Nanobody variants against a DUF3846 protein

Our target is a DUF3846 domain-containing protein from Actinomycetes. The site is a largely helical surface, where alanines and larger hydrophobic side chains lie among polar ones.

Here is the target: MTTTTRLAVKVTPDGRTERLDLGADAYPVLSGAVEGLIEPVTLTADLEFYVNEDGWAQFGGAHRNPTAEAAQWAILGGANLIVGPAVFTGGLDEEGETLGLSEEHAQQIEQLAAAVRGAA

And here is our starting binder, a 120-residue nanobody: QLQLQESGPGLVKPSETLSLTCTVSGGSVNTILMAWSWIRQPPGKGLEWIGHIYSNLRTDYNPSLKNRVTISVDTSKNQFSLKLSSVTAADTAVYYCARTVFLFEFIFSRGQGTLVTVSS

In silico complex, binder last:
């Protein structure tokens, strides 16, 4: 028996996290989790997150995602405002397919979300 | 449970360089989503942020100190360090290392602190 998981971590604006399996086709999982069409935000070659491309129209400023904003700040030194759910994934393979997170990255995202939630 | 411990000389002469090391245990210093920070508290005063470093080596320093501050990370020893050059009596303080997010708005883990006295 072989089990393969392409790991993602969804973080909601209130700082809750959920581990997702991207499966064979990542798009339905990503689109469902962000509740619409996806837009990538690249952090490193092996770390990205996806958001709803129409998120400002759908969620508005009341549903900012401070965890995703903190991740941008930590890696890029600046941050656009992020609204709605954010789904963290690995990078892309040579064909442009979304890769899963390492366990190390998943744990760091979960720790960041918990820290941001606890401080609010 | 992440733990941080400051180490270094407790007495530094004026005009010399204050040098401290923070040893991280219960977790890795090689995190990309949170910063490793130095903070100090002069006697009878509030906390003052000195600066921080991320594992990608990006640094931010308190503007009032930035010409005298160097923060570095040594992932092989699981440590990060502070050098503060050209010290005066005004640099006498309890120095803390910490893991932080959004510069220093959220302090998740902090060492117990070490007093450094600048005196002849």
């Amino acid at each position: 028996m072989t089990t393969t998981t392409r790991l993602a971590v969804k973080v909601t604006p209130d700082g809750r996290t959920e581990r997702l399996d991207l499966g064979a086709d990542a798009y339905p999982v990503l689109s469902g989790a962000v509740e619409g069409l996806i837009e990538p935000v690249t952090l490193t070659a092996d770390l990205e997150f996806y958001v709803n491309e129409d998120g400002w129209a759908q969620f508005g400023g009341a549903h900012r995602n401070p965890t995703a904003e903190a991740a941008q700040w930590a890696i890029l030194g600046g941050a656009n405002l992020i609204v709605g759910p954010a789904v963290f994934t690995g990078g892309l393979d040579e064909e442009g397919e979304t890769l899963g997170l390492s366990e190390e990255h998943a744990q760091q995202i979960e720790q960041l979300a918990a820290a941001v939630r606890g401080a609010a | 449970q992440l733990q941080l411990q400051e180490s270094g000389p407790g007495l530094v002469k004026p005009s010399e360089t204050l040098s401290l090391t923070c040893t991280v245990s219960g977790g890795s210093v090689n995190t990309i989503l949170m910063a490793w920070s130095w903070i100090r508290q002069p006697p009878g005063k509030g906390l003052e942020w000195i600066g921080h470093i991320y594992s990608n080596l990006r640094t931010d320093y308190n503007p009032s100190l930035k010409n005298r501050v160097t923060i570095s990370v040594d992932t092989s020893k699981n440590q990060f360090s502070l050098k503060l050059s050209s010290v005066t009596a005004a640099d006498t303080a309890v120095y803390y290392c910490a893991r932080t997010v959004f510069l220093f708005e959220f302090i998740f883990s902090r060492g117990q602190g070490t007093l450094v006295t600048v005196s002849s």

Every structure and outcome here comes from computation, with nothing measured at the bench. Numbering runs sequentially along each chain, without an antibody scheme. Mutated residues always belong to the binder, and the residues they touch to the target. Each variant is built on, and compared with, the best design so far, which we call the template.

1. We begin in CDR2 with Tyr54 to Leu. The tyrosine rests against target Ala74. For this variant, the interface is predicted to bind worse. No reliable pose emerges, but perhaps a flat ring covers that small alanine better than a branched chain does.

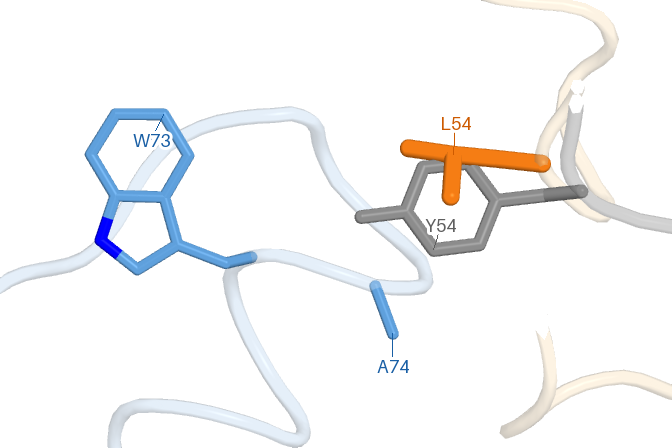
Tyr54 to Leu, with the old side chain gray, the new one orange, and target Trp73 and Ala74 blue. Throughout, dashed lines are the polar contacts of just the one model drawn; the description keeps to bonds found in a majority of the models.

2. Next come Leu33 to Thr and Arg58 to Asn. Leu33, in CDR1, nestles among Ala71, Ile75, Gln108, Ile109 and Leu112, while Arg58, in CDR2, hydrogen-bonds to the backbone of Trp73 and Ala74. Here the pair lowers predicted binding. The pose is uncertain; a hydroxyl may suit that greasy patch poorly, or asparagine may fall short of the backbone.

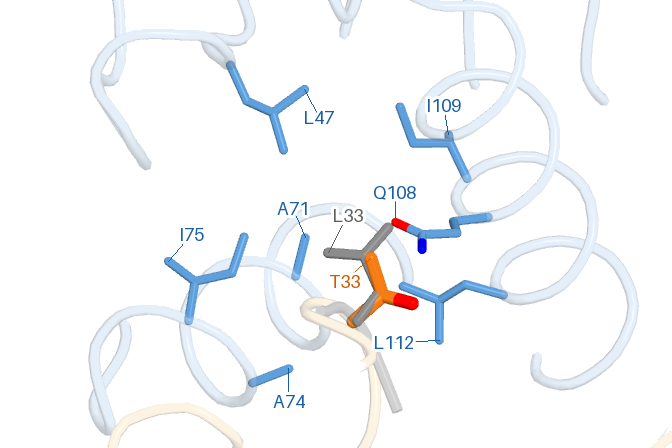
Leu33 to Thr among target residues including Ala71, Ile75, Ile109 and Leu112.

3. Now take Tyr54 to Val, beside Ala74, with Val101 to Met in CDR3, where the valine touches Ala70 and Leu112. Swapping these in is expected to leave a weaker binder. Without a dependable pose, we can suspect either the lost ring or the longer methionine.

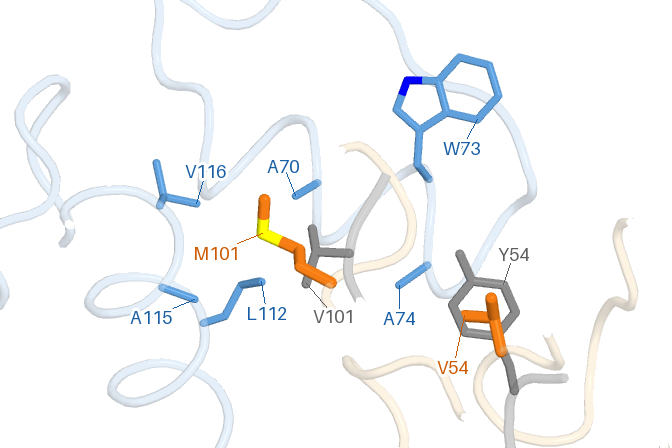
Tyr54 to Val and Val101 to Met, near target Ala70, Ala74 and Leu112.

4. Thr31 to His changes a CDR1 residue that only grazes Gln108. With histidine in place, the target is predicted to be engaged far better than by the template. The ring lies against Gln108 and hydrogen-bonds to Gln111, so its reach and polar nitrogens probably suit these glutamines. This variant becomes the template.

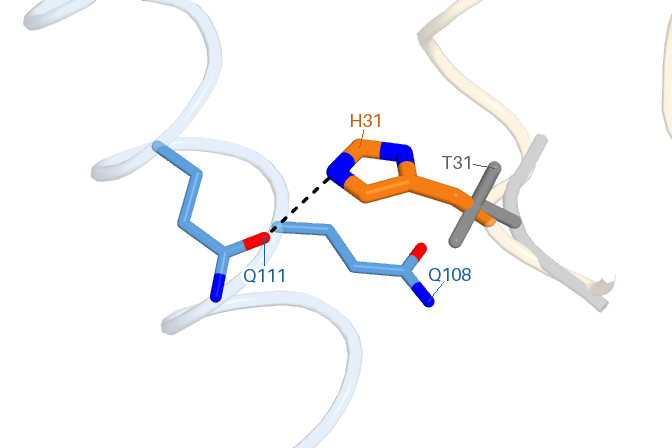
Thr31 to His beside target Gln108 and Gln111.

5. Next door is Ile32 to Leu. In the template, the isoleucine touches His105 and its backbone hydrogen-bonds to Gln108. The mutation renders the binder about equally potent in the prediction. Leucine keeps both contacts and adds Ile75, apparently a like-for-like exchange. We keep Ile32.

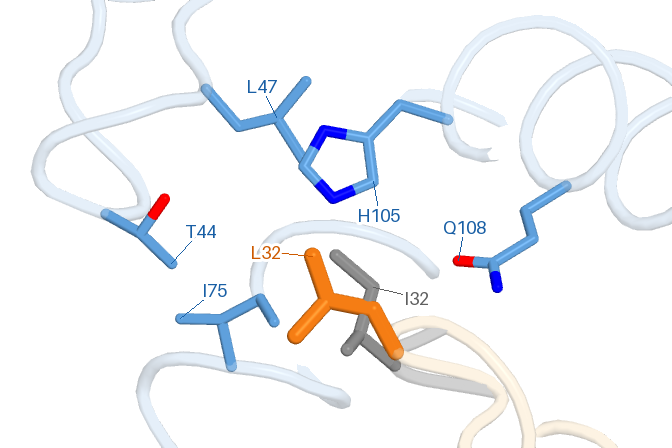
Ile32 to Leu near target Ile75, His105 and Gln108.

6. Consider Asn30 to Ser with Leu33 to Ile, both in CDR1. Asn30 brushes Gln108, and Leu33 occupies the hydrophobic patch around Ile75 and Leu112. Compared with the template, the pair produces far looser predicted binding. The binder cannot be placed confidently, so contacts offer no explanation, and we cannot blame either mutation alone.

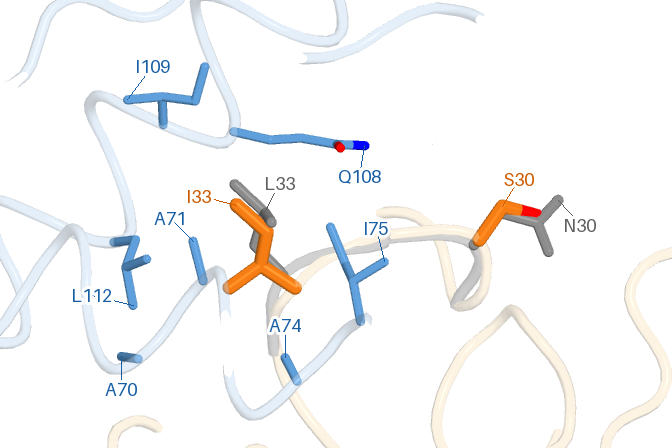
Asn30 to Ser and Leu33 to Ile, near target Ile75, Gln108 and Leu112.

7. What about Leu33 to Val alone, in that same patch? For this variant, the modelled interface binds about the same. Valine retains all of leucine's partners, while binder Ile32 gains Leu47, Ile75 and Gln108 as packing partners, possibly compensating for the smaller side chain. Leu33 stays.

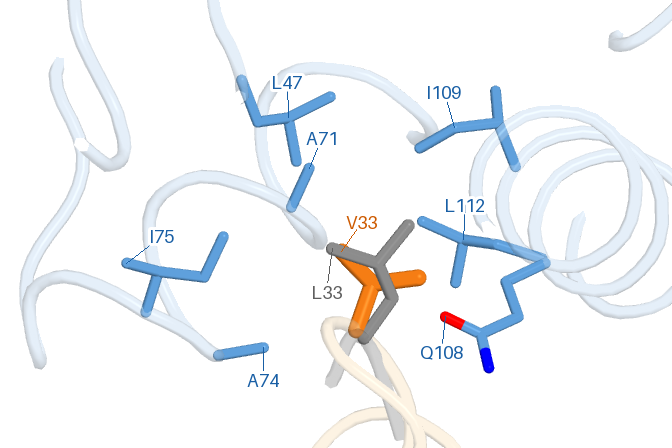
Leu33 to Val among target Leu47, Ala71, Ile75, Ile109 and Leu112.

8. In CDR3 we have Arg99 to Ser and Phe108 to Tyr. The arginine skims Gln111; the phenylalanine covers Ala115 and Ala119. Here the mutations lower computed binding. Ser99 has no lasting contact, and Tyr108 meets Gln111 and Ala115. Binder Phe102 gains Glu69, but binder Met34 loses Leu112. Reduced hydrophobic packing may be the cost.

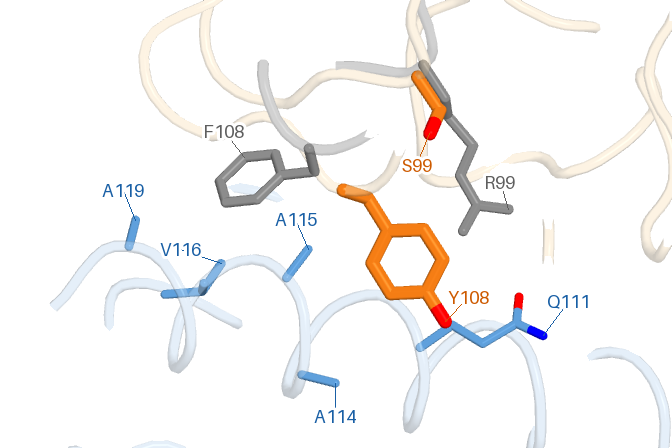
Arg99 to Ser and Phe108 to Tyr, near target Gln111, Ala115 and Ala119.

9. Tyr54 to Phe comes with Val101 to Leu, at positions now touching Ala74 and Leu112 respectively. Swapping in both is predicted to leave a weaker binder. Yet Phe54 adds Trp73, Leu101 adds Ala70, and binder His52 also reaches Trp73. These extra contacts do not explain the loss.

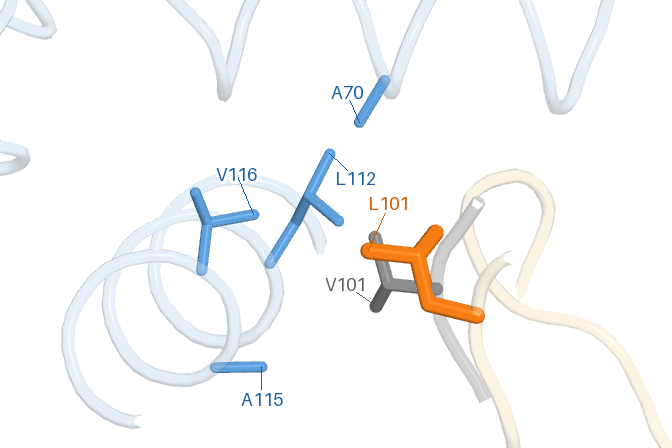
Val101 to Leu near target Ala70, Leu112, Ala115 and Val116.

10. Back in CDR1, we have Ile32 to Phe and Met34 to Gln. Ile32 contacts His105 and Gln108, and Met34 lies across Gln111 and Leu112. With these in place, predicted engagement is far worse than the template's. No trustworthy pose results; the ring may crowd the loop, or glutamine may be too polar here.

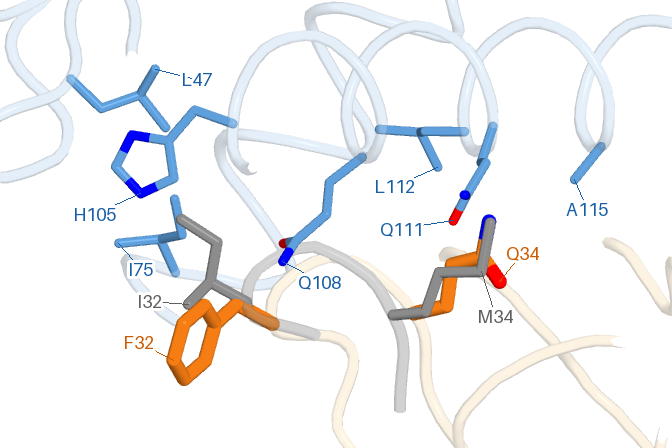
Ile32 to Phe and Met34 to Gln, near target His105, Gln108, Gln111 and Leu112.

11. Tyr54 to Phe returns, with Arg99 to Gln. The tyrosine sits on Ala74, and the arginine just reaches Gln111. The pair leaves predicted potency essentially unchanged, so the template stands. Phe54 keeps Ala74, and Gln99 has no stable partner. The hydroxyl seems dispensable, which casts suspicion on Leu101 in variant 9.

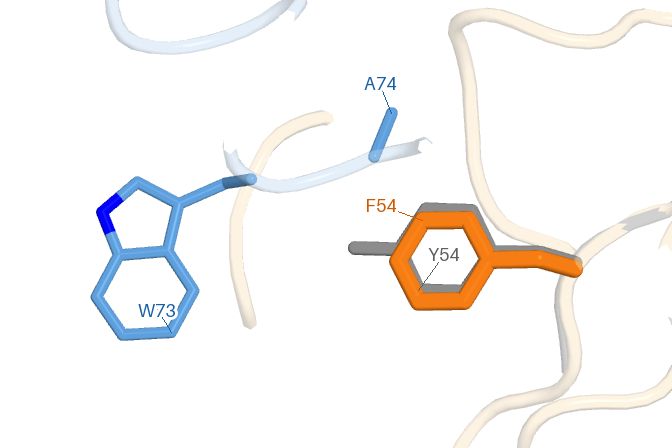
Tyr54 to Phe beside target Trp73 and Ala74.

12. Leu103 to Tyr and Phe104 to Ile alter CDR3 residues with no persistent target contact in the template. Together they produce far tighter predicted binding. Tyr103 hydrogen-bonds to Glu69 and lies against Glu69, Ala70, Trp73 and Ala79, while Ile104 meets Val116. Elsewhere in the binder, Asn56 hydrogen-bonds to the Ile75 backbone and Arg99 to Gln111, Phe106 gains Ala115, and Met34 loses Leu112. The pair probably seats the loop better on this partly polar, partly greasy surface. We carry both forward.

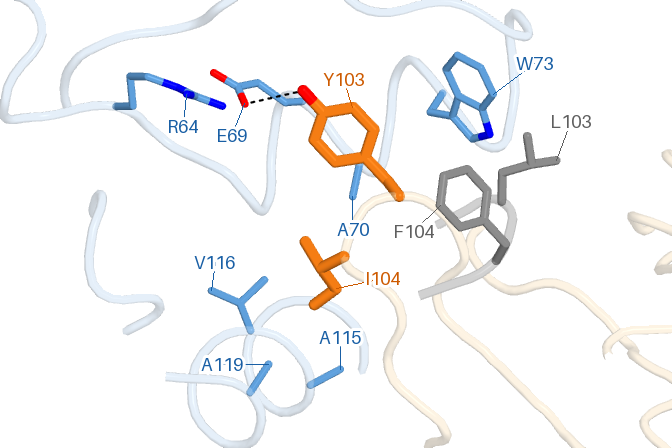
Leu103 to Tyr and Phe104 to Ile, with the old binder overlaid on the new pose, near target Glu69, Trp73 and Val116.

13. Now Ile32 to Leu accompanies Glu105 to Asp. Ile32 still contacts His105 and Gln108, while Glu105, in CDR3, has no regular partner. For this variant, the interface is expected to bind much as before. Leu32 preserves the packing and backbone hydrogen bond, and Asp105 stays unengaged, which likely explains the tie. Neither is kept.

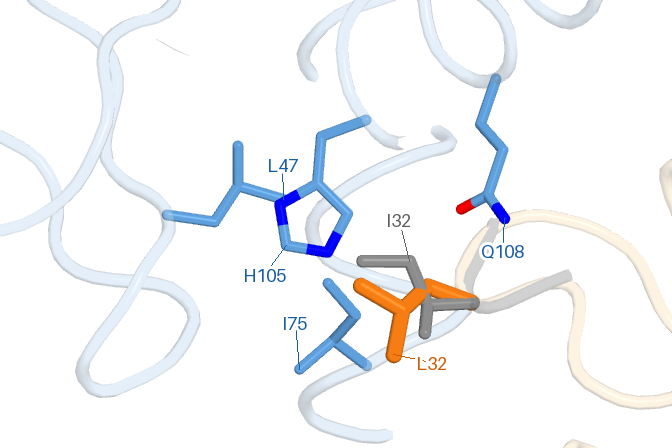
Ile32 to Leu near target Leu47, Ile75, His105 and Gln108.

14. Next are His31 to Asn and, in CDR3, Phe102 to Leu. The histidine engages Gln108 and Gln111, and the phenylalanine leans on Trp73. Here the pair lowers modelled binding. Asn31 keeps histidine's contacts, Leu102 scarcely reaches Trp73, and binder Asn56 loses its hydrogen bond to Ile75. That lost bond, or the smaller side chain at position 31, could be responsible.

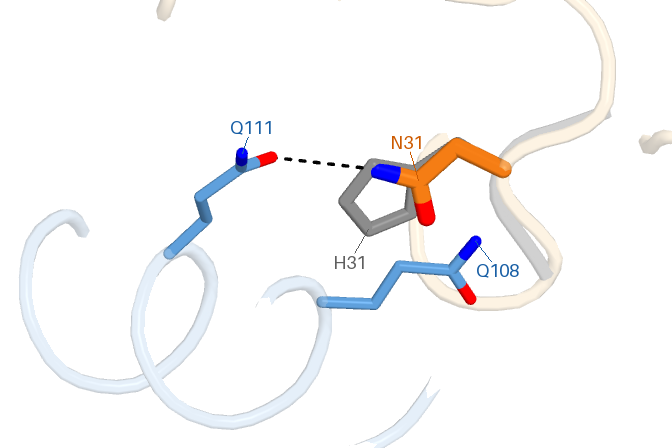
His31 to Asn beside target Gln108 and Gln111.

15. Take His31 to Ala, at those same glutamines, with Tyr103 to Lys, where the tyrosine contacts Glu69, Ala70, Trp73 and Ala79. Swapping these in leaves a far weaker predicted binder. Ala31 touches Gln108 but cannot make the Gln111 hydrogen bond, and Lys103 finds no steady partner, even in Glu69. Binder Arg99, Ile104 and Phe106 lose contacts too. New packing by binder Met34, Phe102 and Phe106 apparently cannot compensate.

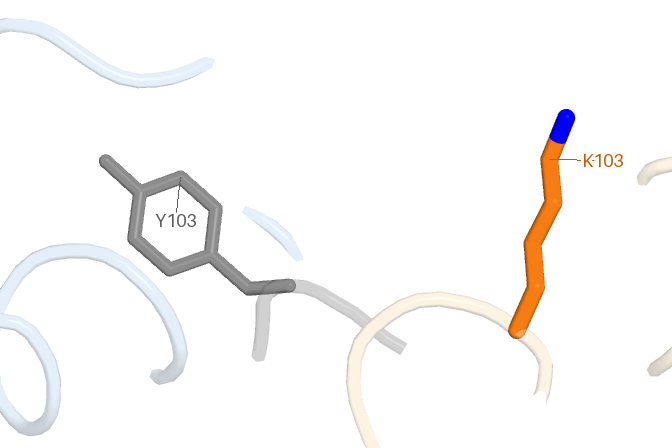
Tyr103 to Lys, with the old binder overlaid on the new pose and no target residue near enough to draw.

16. Ile104 to Trp replaces the side chain resting on Val116. With tryptophan in place, the target is engaged far worse in the prediction. Trp104 makes no lasting contact, binder Tyr103 loses packing against Glu69 and Ala79, and binder Arg99 loses its hydrogen bond, although binder Met34 regains Leu112. A bulky ring here probably unseats the loop, consistent with the earlier Phe104 also lacking a partner.

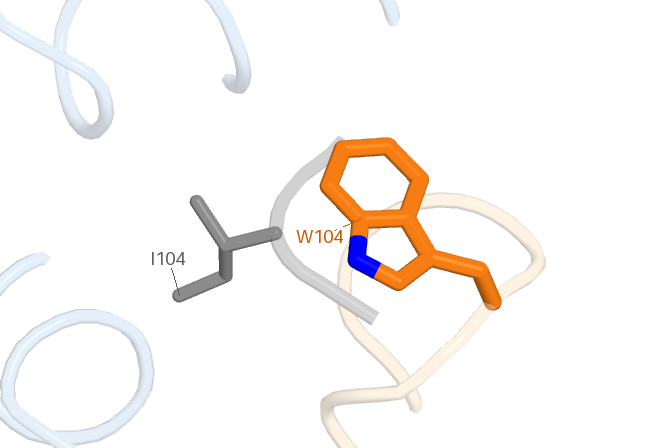
Ile104 to Trp, with the old binder overlaid on the new pose and no target residue near enough to draw.

17. Phe102 to Pro and Phe108 to Asp replace CDR3 rings, the first touching Trp73, the second Gln111 and Ala115. The pair renders the binder more potent in the prediction, and both are kept. Pro102 has no steady contact, Asp108 only brushes Ala115, and binder Arg99 loses its bond to Gln111. The contacts do not explain the gain, though proline might stiffen the loop in a useful shape.

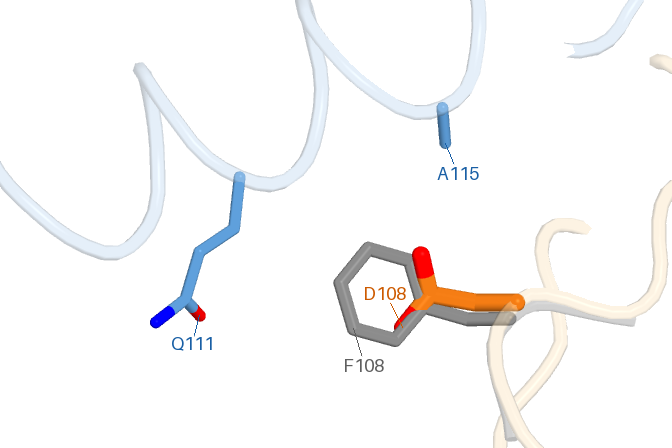
Phe108 to Asp beside target Gln111 and Ala115.

Variant 17 is our best overall, carrying His31, Pro102, Tyr103, Ile104 and Asp108. Its interface is confidently modelled, and it is predicted to bind far better than the start.

Here is its sequence: QLQLQESGPGLVKPSETLSLTCTVSGGSVNHILMAWSWIRQPPGKGLEWIGHIYSNLRTDYNPSLKNRVTISVDTSKNQFSLKLSSVTAADTAVYYCARTVPYIEFIDSRGQGTLVTVSS

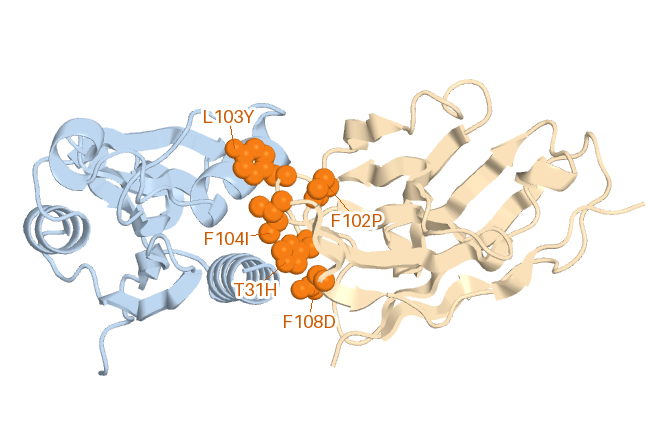
The whole final complex, with the target pale blue, the binder pale orange, and side chains that differ from the start as orange spheres.

So what does this target want? In CDR1, the predictions favor His31 against target Gln108 and Gln111, isoleucine or leucine at 32, and leucine or valine at 33 in the hydrophobic patch, with Met34 retained alongside. In CDR2, they favor an aromatic ring at 54 over target Ala74, while Asn56 and Arg58 hydrogen-bond to the nearby target backbone. In CDR3, they favor Val101 on target Leu112, and Tyr103 paired with compact Ile104 to span target Glu69, Trp73 and Val116, with Phe106 covering the helix end. Pro102 and Asp108 are favored as a pair, despite touching little.

The predictions argue against leucine at binder position 54 and tryptophan at 104. More tentatively, since these changes come in pairs, they discourage enlarging Val101, putting a ring at 32, making 33 or 34 polar, combining Ser30 with Ile33 or Ser99 with Tyr108, and giving up His31 or Tyr103.